# Shaping a minibinder against acetoacetate decarboxylase

Our target is acetoacetate decarboxylase from Eubacteriales. The site we're looking at combines loops, strands and short helical stretches, with hydrophobic side chains set among polar ones.

Here is the target: MFRFQPGRTYQMPVHFGPCCGPRSGPLGERFFADGPQTSIQHSLVYETSPQLLEHFLPEGFSLRSPHVIVTHKMHRDLPWLAGRGYNVVTFNTPVTYHGQNETITGRYQLAIWENHADPILCGREQLGYSKLYAEIEDLHTFREWSSTQLSSWGFPFLELRFRRQQPPAGEDALLPFVSDPEDQGLLHYKYIPHTGDGFSSADTAYVTLSPSGFVPPEGLPPLPPPERHWCTGSLSWQIPSWEDMPTQYHVVQGLAALPVLRILGGWGAKLKHYNDVYDQRPVL

And here is our starting binder, 68 residues with three helices: MPFDWDEWEERLDAFWAYFGLRDEDDYEALVAEANADPNGPAGRRFRAILEFMARNPDGWESWSASDD

Here is the predicted structure of the unmutated complex.
Amino acid sequence: MFRFQPGRTYQMPVHFGPCCGPRSGPLGERFFADGPQTSIQHSLVYETSPQLLEHFLPEGFSLRSPHVIVTHKMHRDLPWLAGRGYNVVTFNTPVTYHGQNETITGRYQLAIWENHADPILCGREQLGYSKLYAEIEDLHTFREWSSTQLSSWGFPFLELRFRRQQPPAGEDALLPFVSDPEDQGLLHYKYIPHTGDGFSSADTAYVTLSPSGFVPPEGLPPLPPPERHWCTGSLSWQIPSWEDMPTQYHVVQGLAALPVLRILGGWGAKLKHYNDVYDQRPVL
Amino acid sequence: MPFDWDEWEERLDAFWAYFGLRDEDDYEALVAEANADPNGPAGRRFRAILEFMARNPDGWESWSASDD
């Protein structure tokens, strides 16, 4: 007879024992001793309609500004994946969340795509990230241009382009998005629908926070400073029908409907960091 | 420094007007019709707006500073 062990984490299918995942290894160990991981990321910030953007926000959220931060990330050398990596694209917007017990200033994750099932399943179940699958190219760089493409079922729905650039005019307008001392972290809406008659009910529905400012244990090797550069760029949508992307077309239609009124610019970064998922928590 | 929502309303109104739309409600209606019939007139118009924005990453200010 299967029994749950107290103090252990489980993910479906539960009957094979406690799960391994981003927070712990097969013996419950943490992954700090296996060294840091590498992240290569490129971001753009664009301004859009606050009315359209507010339609995506759950109850309790309010916009701080009508901006979207789109980021392409390449995660590499991940200890919890035995040294493997994966790619990510995220869309975030600056918000304040007014919970029952606390008010959080941060960013709401409008959408996230990843190109590997392991981080998608673990992220959805253990962390509350609303992760979707897509093929996501590595960032391809030739001369000053870099590009990547997202596709699903062979349908290419988003292209991102970046161009390394001297600091743009108005770079001060970008600084709040690069480093915001008031930002307390990344907010998600964890939602698991009820399995019965589908009406609007949920078995799980609550806000989670991935806090900024994680401090790893003492005694770890120091990390090199991040490598950063300014860039500009663009995004180009191809809008799917239901037939092109049956389970995701509505997400792309919604995001693409956000008008790009101005791209403020962006930045690229290469950094090493220790795994920081341990402080993720619900917000009440 | 709080975001200046009034200034943004003016910029947003100019964006709608550039594309022959009165306001956000007209835009939402265009998008809904485009998604329901992508090969129809609304679908073509919506894609033209998307293509224009992709070609003009500096935004309406860059194309409103007309030259010529």
């Amino acid at each position: 007879m299967f029994r749950f062990q107290p103090g252990r984490t489980y993910q479906m299918p539960v009957h094979f024992g406690p799960c391994c995942g981003p927070r712990s290894g097969p013996l419950g160990e943490r992954f700090f001793a296996d060294g840091p991981q590498t992240s290569i990321q490129h971001s753009l910030v664009y301004e859009t309609s606050p009315q359209l953007l507010e339609h995506f926000l759950p109850e309790g959220f309010s916009l701080r500004s009508p901006h979207v931060i789109v980021t392409h990330k390449m995660h590499r050398d991940l200890p919890w994946l035995a040294g493997r990596g994966y790619n990510v694209v995220t869309f975030n917007t600056p918000v304040t969340y007014h919970g029952q017990n606390e008010t959080i200033t941060g960013r709401y994750q409008l959408a996230i795509w990843e190109n590997h099932a392991d981080p998608i399943l673990c992220g959805r179940e253990q962390l509350g990230y609303s992760k979707l699958y897509a093929e996501i190219e590595d960032l391809h760089t030739f001369r000053e241009w870099s590009s990547t493409q997202l596709s699903s079922w062979g349908f290419p729905f988003l292209e991102l382009r970046f161009r390394r650039q001297q600091p743009p005019a108005g770079e001060d307008a970008l600084l709040p998005f690069v480093s915001d001392p008031e930002d307390q972290g990344l907010l998600h809406y964890k939602y698991i629908p009820h399995t019965g008659d589908g009406f609007s009910s949920a078995d799980t529905a609550y806000v989670t926070l991935s806090p900024s400012g994680f401090v790893p244990p003492e005694g770890l090797p120091p990390l090199p400073p991040p490598e950063r550069h300014w860039c500009t760029g663009s995004l180009s949508w191809q809008i799917p029908s239901w037939e092109d992307m049956p389970t995701q077309y509505h997400v792309v239609q919604g995001l693409a409907a956000l008008p790009v009124l101005r791209i403020l610019g962006g930045w690229g970064a290469k950094l090493k960091h220790y795994n920081d998922v341990y402080d993720q928590r619900p917000v009440l | 420094m709080p975001f200046d929502w009034d200034e943004w309303e003016e910029r947003l109104d100019a964006f709608w007007a550039y594309f022959g739309l009165r306001d956000e409600d007209d835009y939402e209606a265009l998008v809904a019709e485009a998604n329901a019939d992508p090969n129809g007139p609304a679908g073509r118009r919506f894609r033209a707006i998307l293509e224009f924005m992709a070609r003009n990453p500096d935004g309406w200010e860059s194309w409103s500073a007309s030259d010529d």

Every structure and outcome you'll meet is computed, and none comes from an assay.

The binder's opening loop and first helix lie against target P50, P66 and L261. Its second helix meets target L52 and A257, and its third reaches target I239 and V260. Substitutions are always in the binder, and each variant builds on the best design so far, the incumbent.

## Variant 1

We begin with Y27->F, V31->N, F46->E and D58->V. Binder Y27 rests on target L52 and A257, hydrogen-bonding to the latter's backbone. V31 also meets target A257, F46 grazes target I239, A256 and A257, and D58 brushes target R262.

Against the incumbent, this set is predicted to be far weaker, so we drop it. The binder can't be placed reliably, which leaves no contacts to read. Losing a hydroxyl and putting charge beside a hydrophobic patch are both plausible causes.

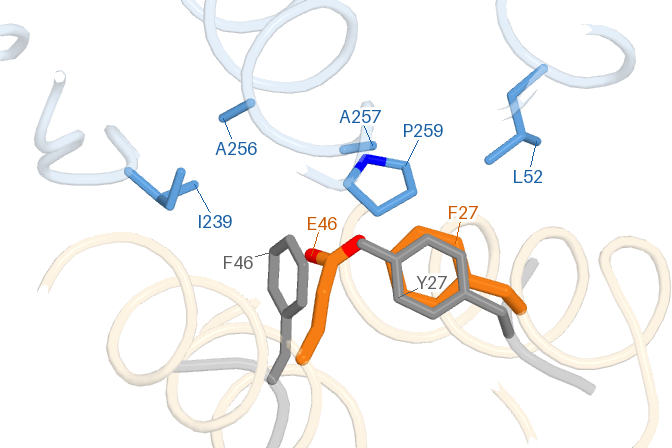
Y27->F and F46->E near target L52, I239 and A257, with old side chains gray, new ones orange and target residues blue. These views use one predicted model apiece and draw its polar contacts as dashes; the description keeps to bonds found in a majority of the models.

## Variant 2

Now take R11->M. The arginine forms a salt bridge with target E47, but also sits near the positive charge of target R262.

This variant comes out at parity in predicted affinity, and the incumbent stays. Methionine makes no lasting contact, so perhaps removing an attraction and a repulsion together cancels out.

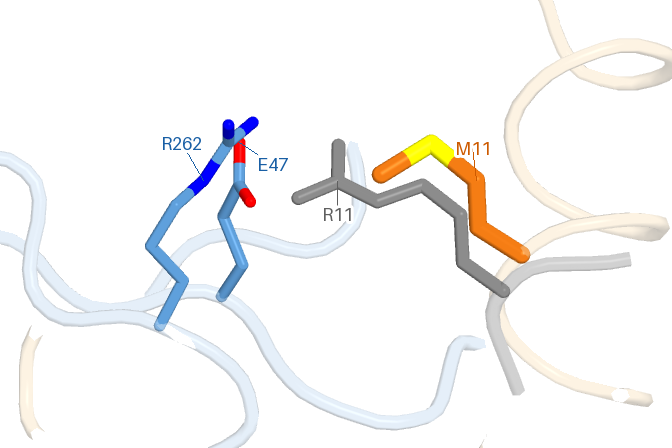
R11->M beside target E47 and R262.

## Variant 3

Next come W16->Y, E28->M and F46->W. Binder W16 lies on target P259, E28 leans on target L52, and F46 skims target I239, A256 and A257.

The sequence containing these is predicted to bind far more tightly, and becomes the incumbent. Binder W46 now presses against all three of those neighbours, M28 keeps target L52, and Y16 makes only glancing contacts. A larger ring may fill the patch better, and methionine may suit a leucine better than glutamate does, but we can't divide the credit.

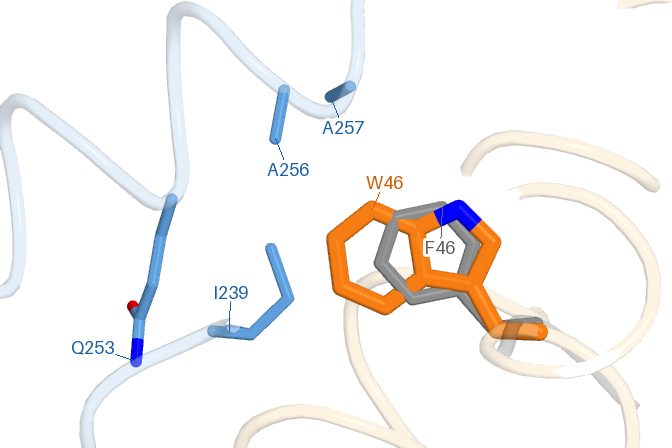
F46->W among target I239, Q253, A256 and A257.

## Variant 4

Consider L12->G, Y27->W, V31->S and N35->Y. Binder L12 touches target S49 and L261, Y27 holds target L52 and A257, V31 now only grazes that alanine, and N35 meets target Q253.

From what the model says, these likely diminish binding, so none is kept. The binder shifts: G12 and S31 have no stable partners, W27 retains only target L52, and Y35 finds target Y249. The lost tyrosine hydrogen bond may matter, as may glycine's tendency to loosen a helix.

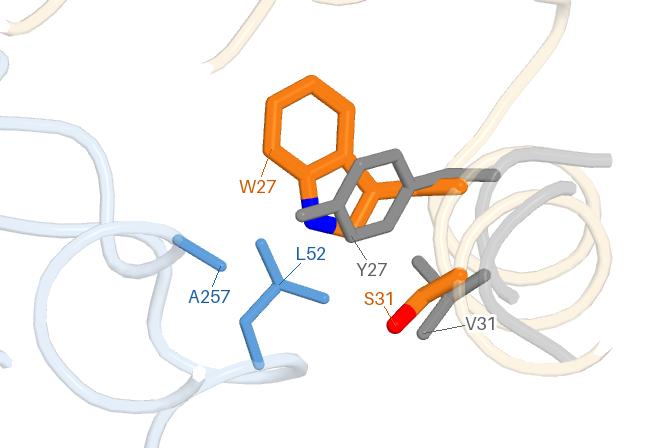
Y27->W and V31->S near target L52 and A257, with the old binder overlaid on the new pose.

## Variant 5

What about E10->R, L21->F and W46->F? Of these binder residues, only W46 consistently touches the target, at I239, A256 and A257.

The prediction: a worse binder, and the incumbent stands. Phenylalanine keeps only target I239, while the other two positions remain out of contact. Reduced packing could explain the loss, though effects within the binder could contribute.

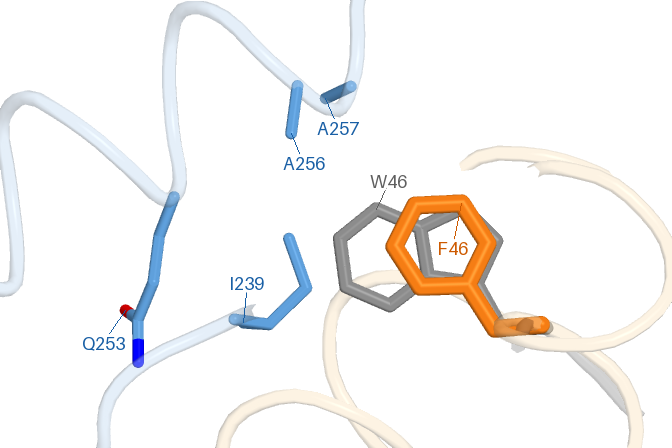
W46->F beside target I239, A256 and A257.

## Variant 6

With M53->V, we alter a third-helix residue that spans target P259 and V260.

Set against the incumbent, it is computed to be about equivalent, and isn't adopted. The shorter valine reaches only target V260, which suggests the proline contact adds little here.

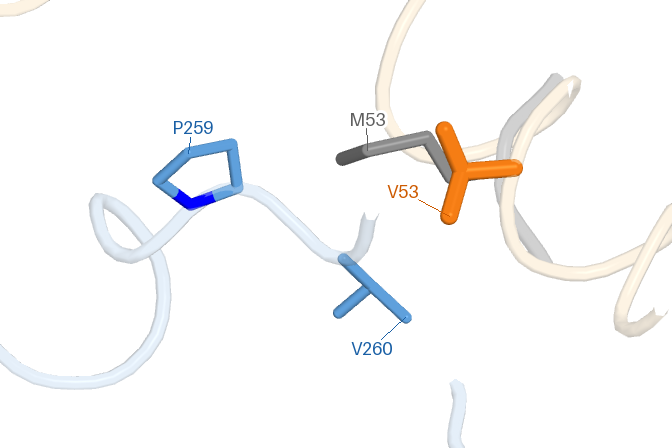
M53->V next to target P259 and V260.

## Variant 7

Back on the first helix, we have W8->T. The tryptophan covers target E47, P50, P66 and L261, and hydrogen-bonds to the backbone of target T48.

This variant brings a gain in predicted affinity and takes over as incumbent. Threonine still nestles against target E47, P50 and P66, and hydrogen-bonds to that glutamate. Binder M1 also settles onto target P94, P176 and F177. A small hydroxyl-bearing residue probably suits this partly charged spot better than a bulky ring.

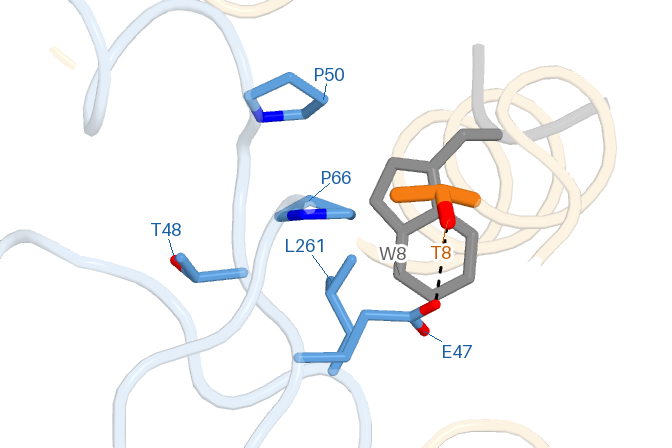
W8->T amid target E47, T48, P50, P66 and L261.

## Variant 8

Here we combine F3->T, L12->R, N35->L and G59->D. Binder F3 lies along target R64 through H67, L12 meets target S49 and L261, N35 touches target Q253, and G59 brushes target L261 and R262.

This sequence is expected to bind about as tightly, so we keep the incumbent. Binder R12 preserves leucine's contacts and adds a hydrogen bond to target Q51, while L35 stays on target Q253. Binder T3 hardly reaches the target, and D59 has no steady partner. Gains and losses may balance.

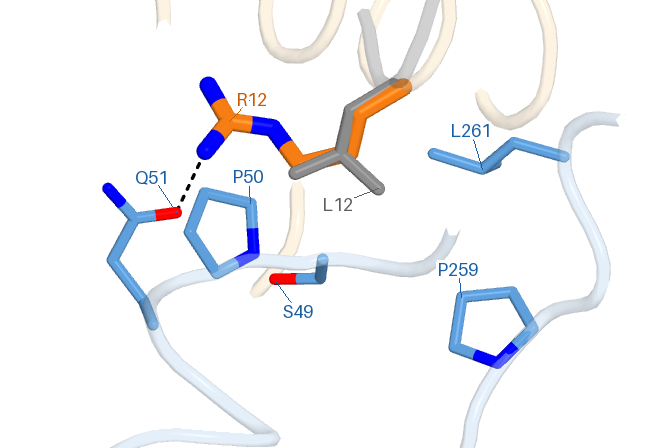
L12->R near target S49, Q51 and L261.

## Variant 9

Now try T8->W, E9->L, M28->E and F52->E. Binder T8 and E9 hydrogen-bond to target E47 and Q51 respectively. M28 sits on target L52, and binder F52 has no regular contact.

The model says these likely diminish binding greatly, and we discard them. Both hydrogen bonds disappear, along with the contacts of binder M1, which may account for much of the drop. Binder E28 still touches target L52, and binder E52 stays unengaged.

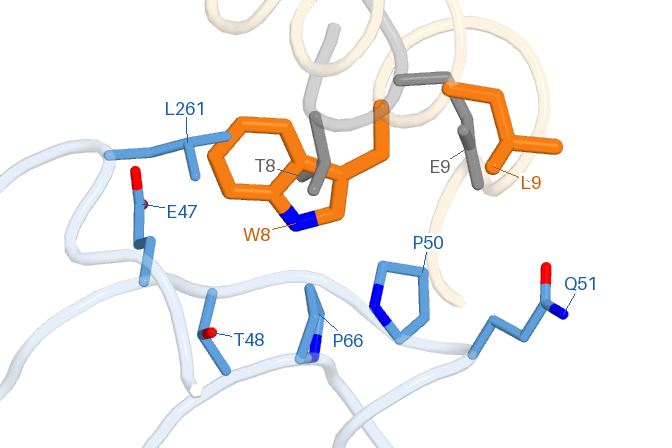
T8->W and E9->L facing target E47, P50 and Q51.

## Variant 10

We turn to F3->Q, W46->L and P57->F. Binder F3 lines target R64 through H67, and W46 covers target I239, A256 and A257. P57 rests on target I263, their backbones joined by a hydrogen bond.

The computed verdict: a worse binder, which we set aside. Binder Q3 and L46 lose their hold, and F57 trades target I263 for T232, G233 and S234. That new packing presumably can't repay the combined losses.

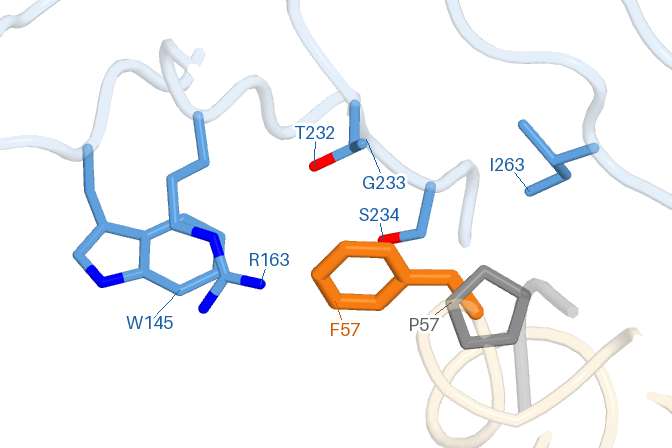
P57->F near target T232, G233, S234 and I263.

## Variant 11

This time it's P2->S, T8->W, E9->L and N35->F. Binder P2 grazes target P176, T8 and E9 bond to target E47 and Q51, and N35 leans on target Q253.

Compared with the incumbent, this is predicted to be far weaker, so nothing carries forward. Binder W8 regains its bond to the target T48 backbone and F35 adds target I239, but S2 and L9 touch little or nothing. The bonds to target E47 and Q51 vanish again, hinting that added bulk can't replace them.

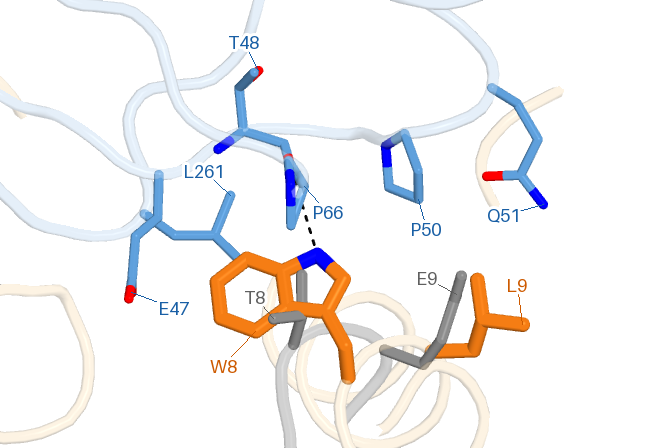
T8->W and E9->L beside target E47, T48 and Q51.

## Variant 12

Now look at E9->S alone. The glutamate accepts a hydrogen bond from target Q51.

The variant gives roughly equal predicted affinity, and the incumbent remains. Serine makes no persistent contact, so that bond seems dispensable. This points toward T8->W in variants 9 and 11, although leucine at position 9 could carry its own cost.

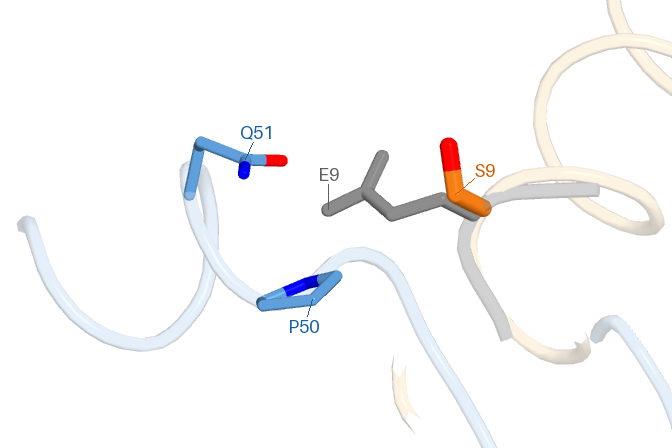
E9->S next to target P50 and Q51.

## Variant 13

Take W5->N, A54->N and G59->Y. Binder W5 spreads over target P50 and L63 through P66, A54 touches target S236, and G59 skims target L261 and R262.

The resulting sequence is modelled as binding far more loosely, and isn't retained. Binder N54 keeps target S236, but N5 and Y59 find no stable partner. The likeliest cause is losing tryptophan's broad face, which a small amide can't reproduce.

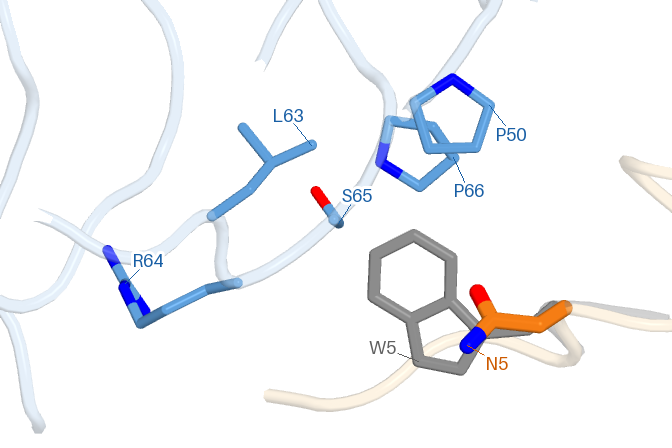
W5->N beside target P50 and L63 through P66.

## Variant 14

Here are W46->F, R47->Q, M53->V and W60->P. Binder W46 covers target I239, A256 and A257, while R47 has no steady contact. M53 spans target P259 and V260, and W60 brushes target L261.

According to the model, these likely enhance binding, and all four are kept. Binder Q47 hydrogen-bonds to the backbones of target W237 and I239 and lies against target Q238. F46 keeps target I239, V53 keeps target V260, and P60 still only brushes target L261. Glutamine's amide, which both donates and accepts hydrogen bonds, may outweigh any packing lost at position 46, but no variant isolates it.

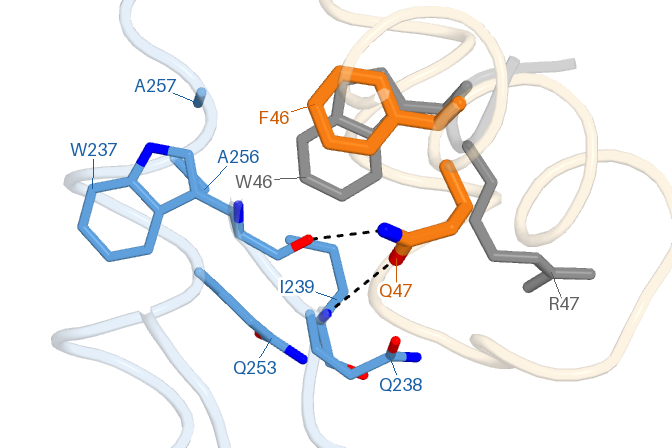
W46->F and R47->Q near target W237, Q238, I239 and A257.

## What this target wants

Variant 14 is our best design, predicted to bind far better than the start. It carries W8->T, W16->Y, E28->M, R47->Q, M53->V and W60->P, with position 46 back at phenylalanine.

Here is its sequence: MPFDWDETEERLDAFYAYFGLRDEDDYMALVAEANADPNGPAGRRFQAILEFVARNPDGPESWSASDD

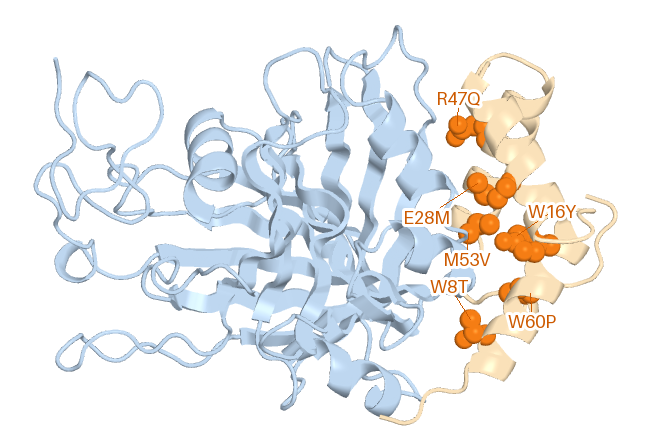
The whole final complex, with the target pale blue, the binder pale orange and side chains that differ from the start as orange spheres.

So what do the predictions favor? On the first helix, they favor a broad aromatic at position 5 against target P50 and P66, and a small hydrogen-bond donor at 8 facing target E47. Only that second preference rests on a single substitution. Binder L12 and F15 add packing on target L261.

Further along, they favor tyrosine at 27 for the target A257 backbone, methionine at 28 against target L52, an aromatic at 46 on target I239, and glutamine at 47 for the nearby backbone. Proline at 57 keeps the pairing with target I263.

Binder positions 9, 11 and 53 each tolerate the single substitution tried. The predictions lean against bulk at 8, a small polar residue at 5, glycine at 12, charge at 46, and giving up the hydrogen bond at 27.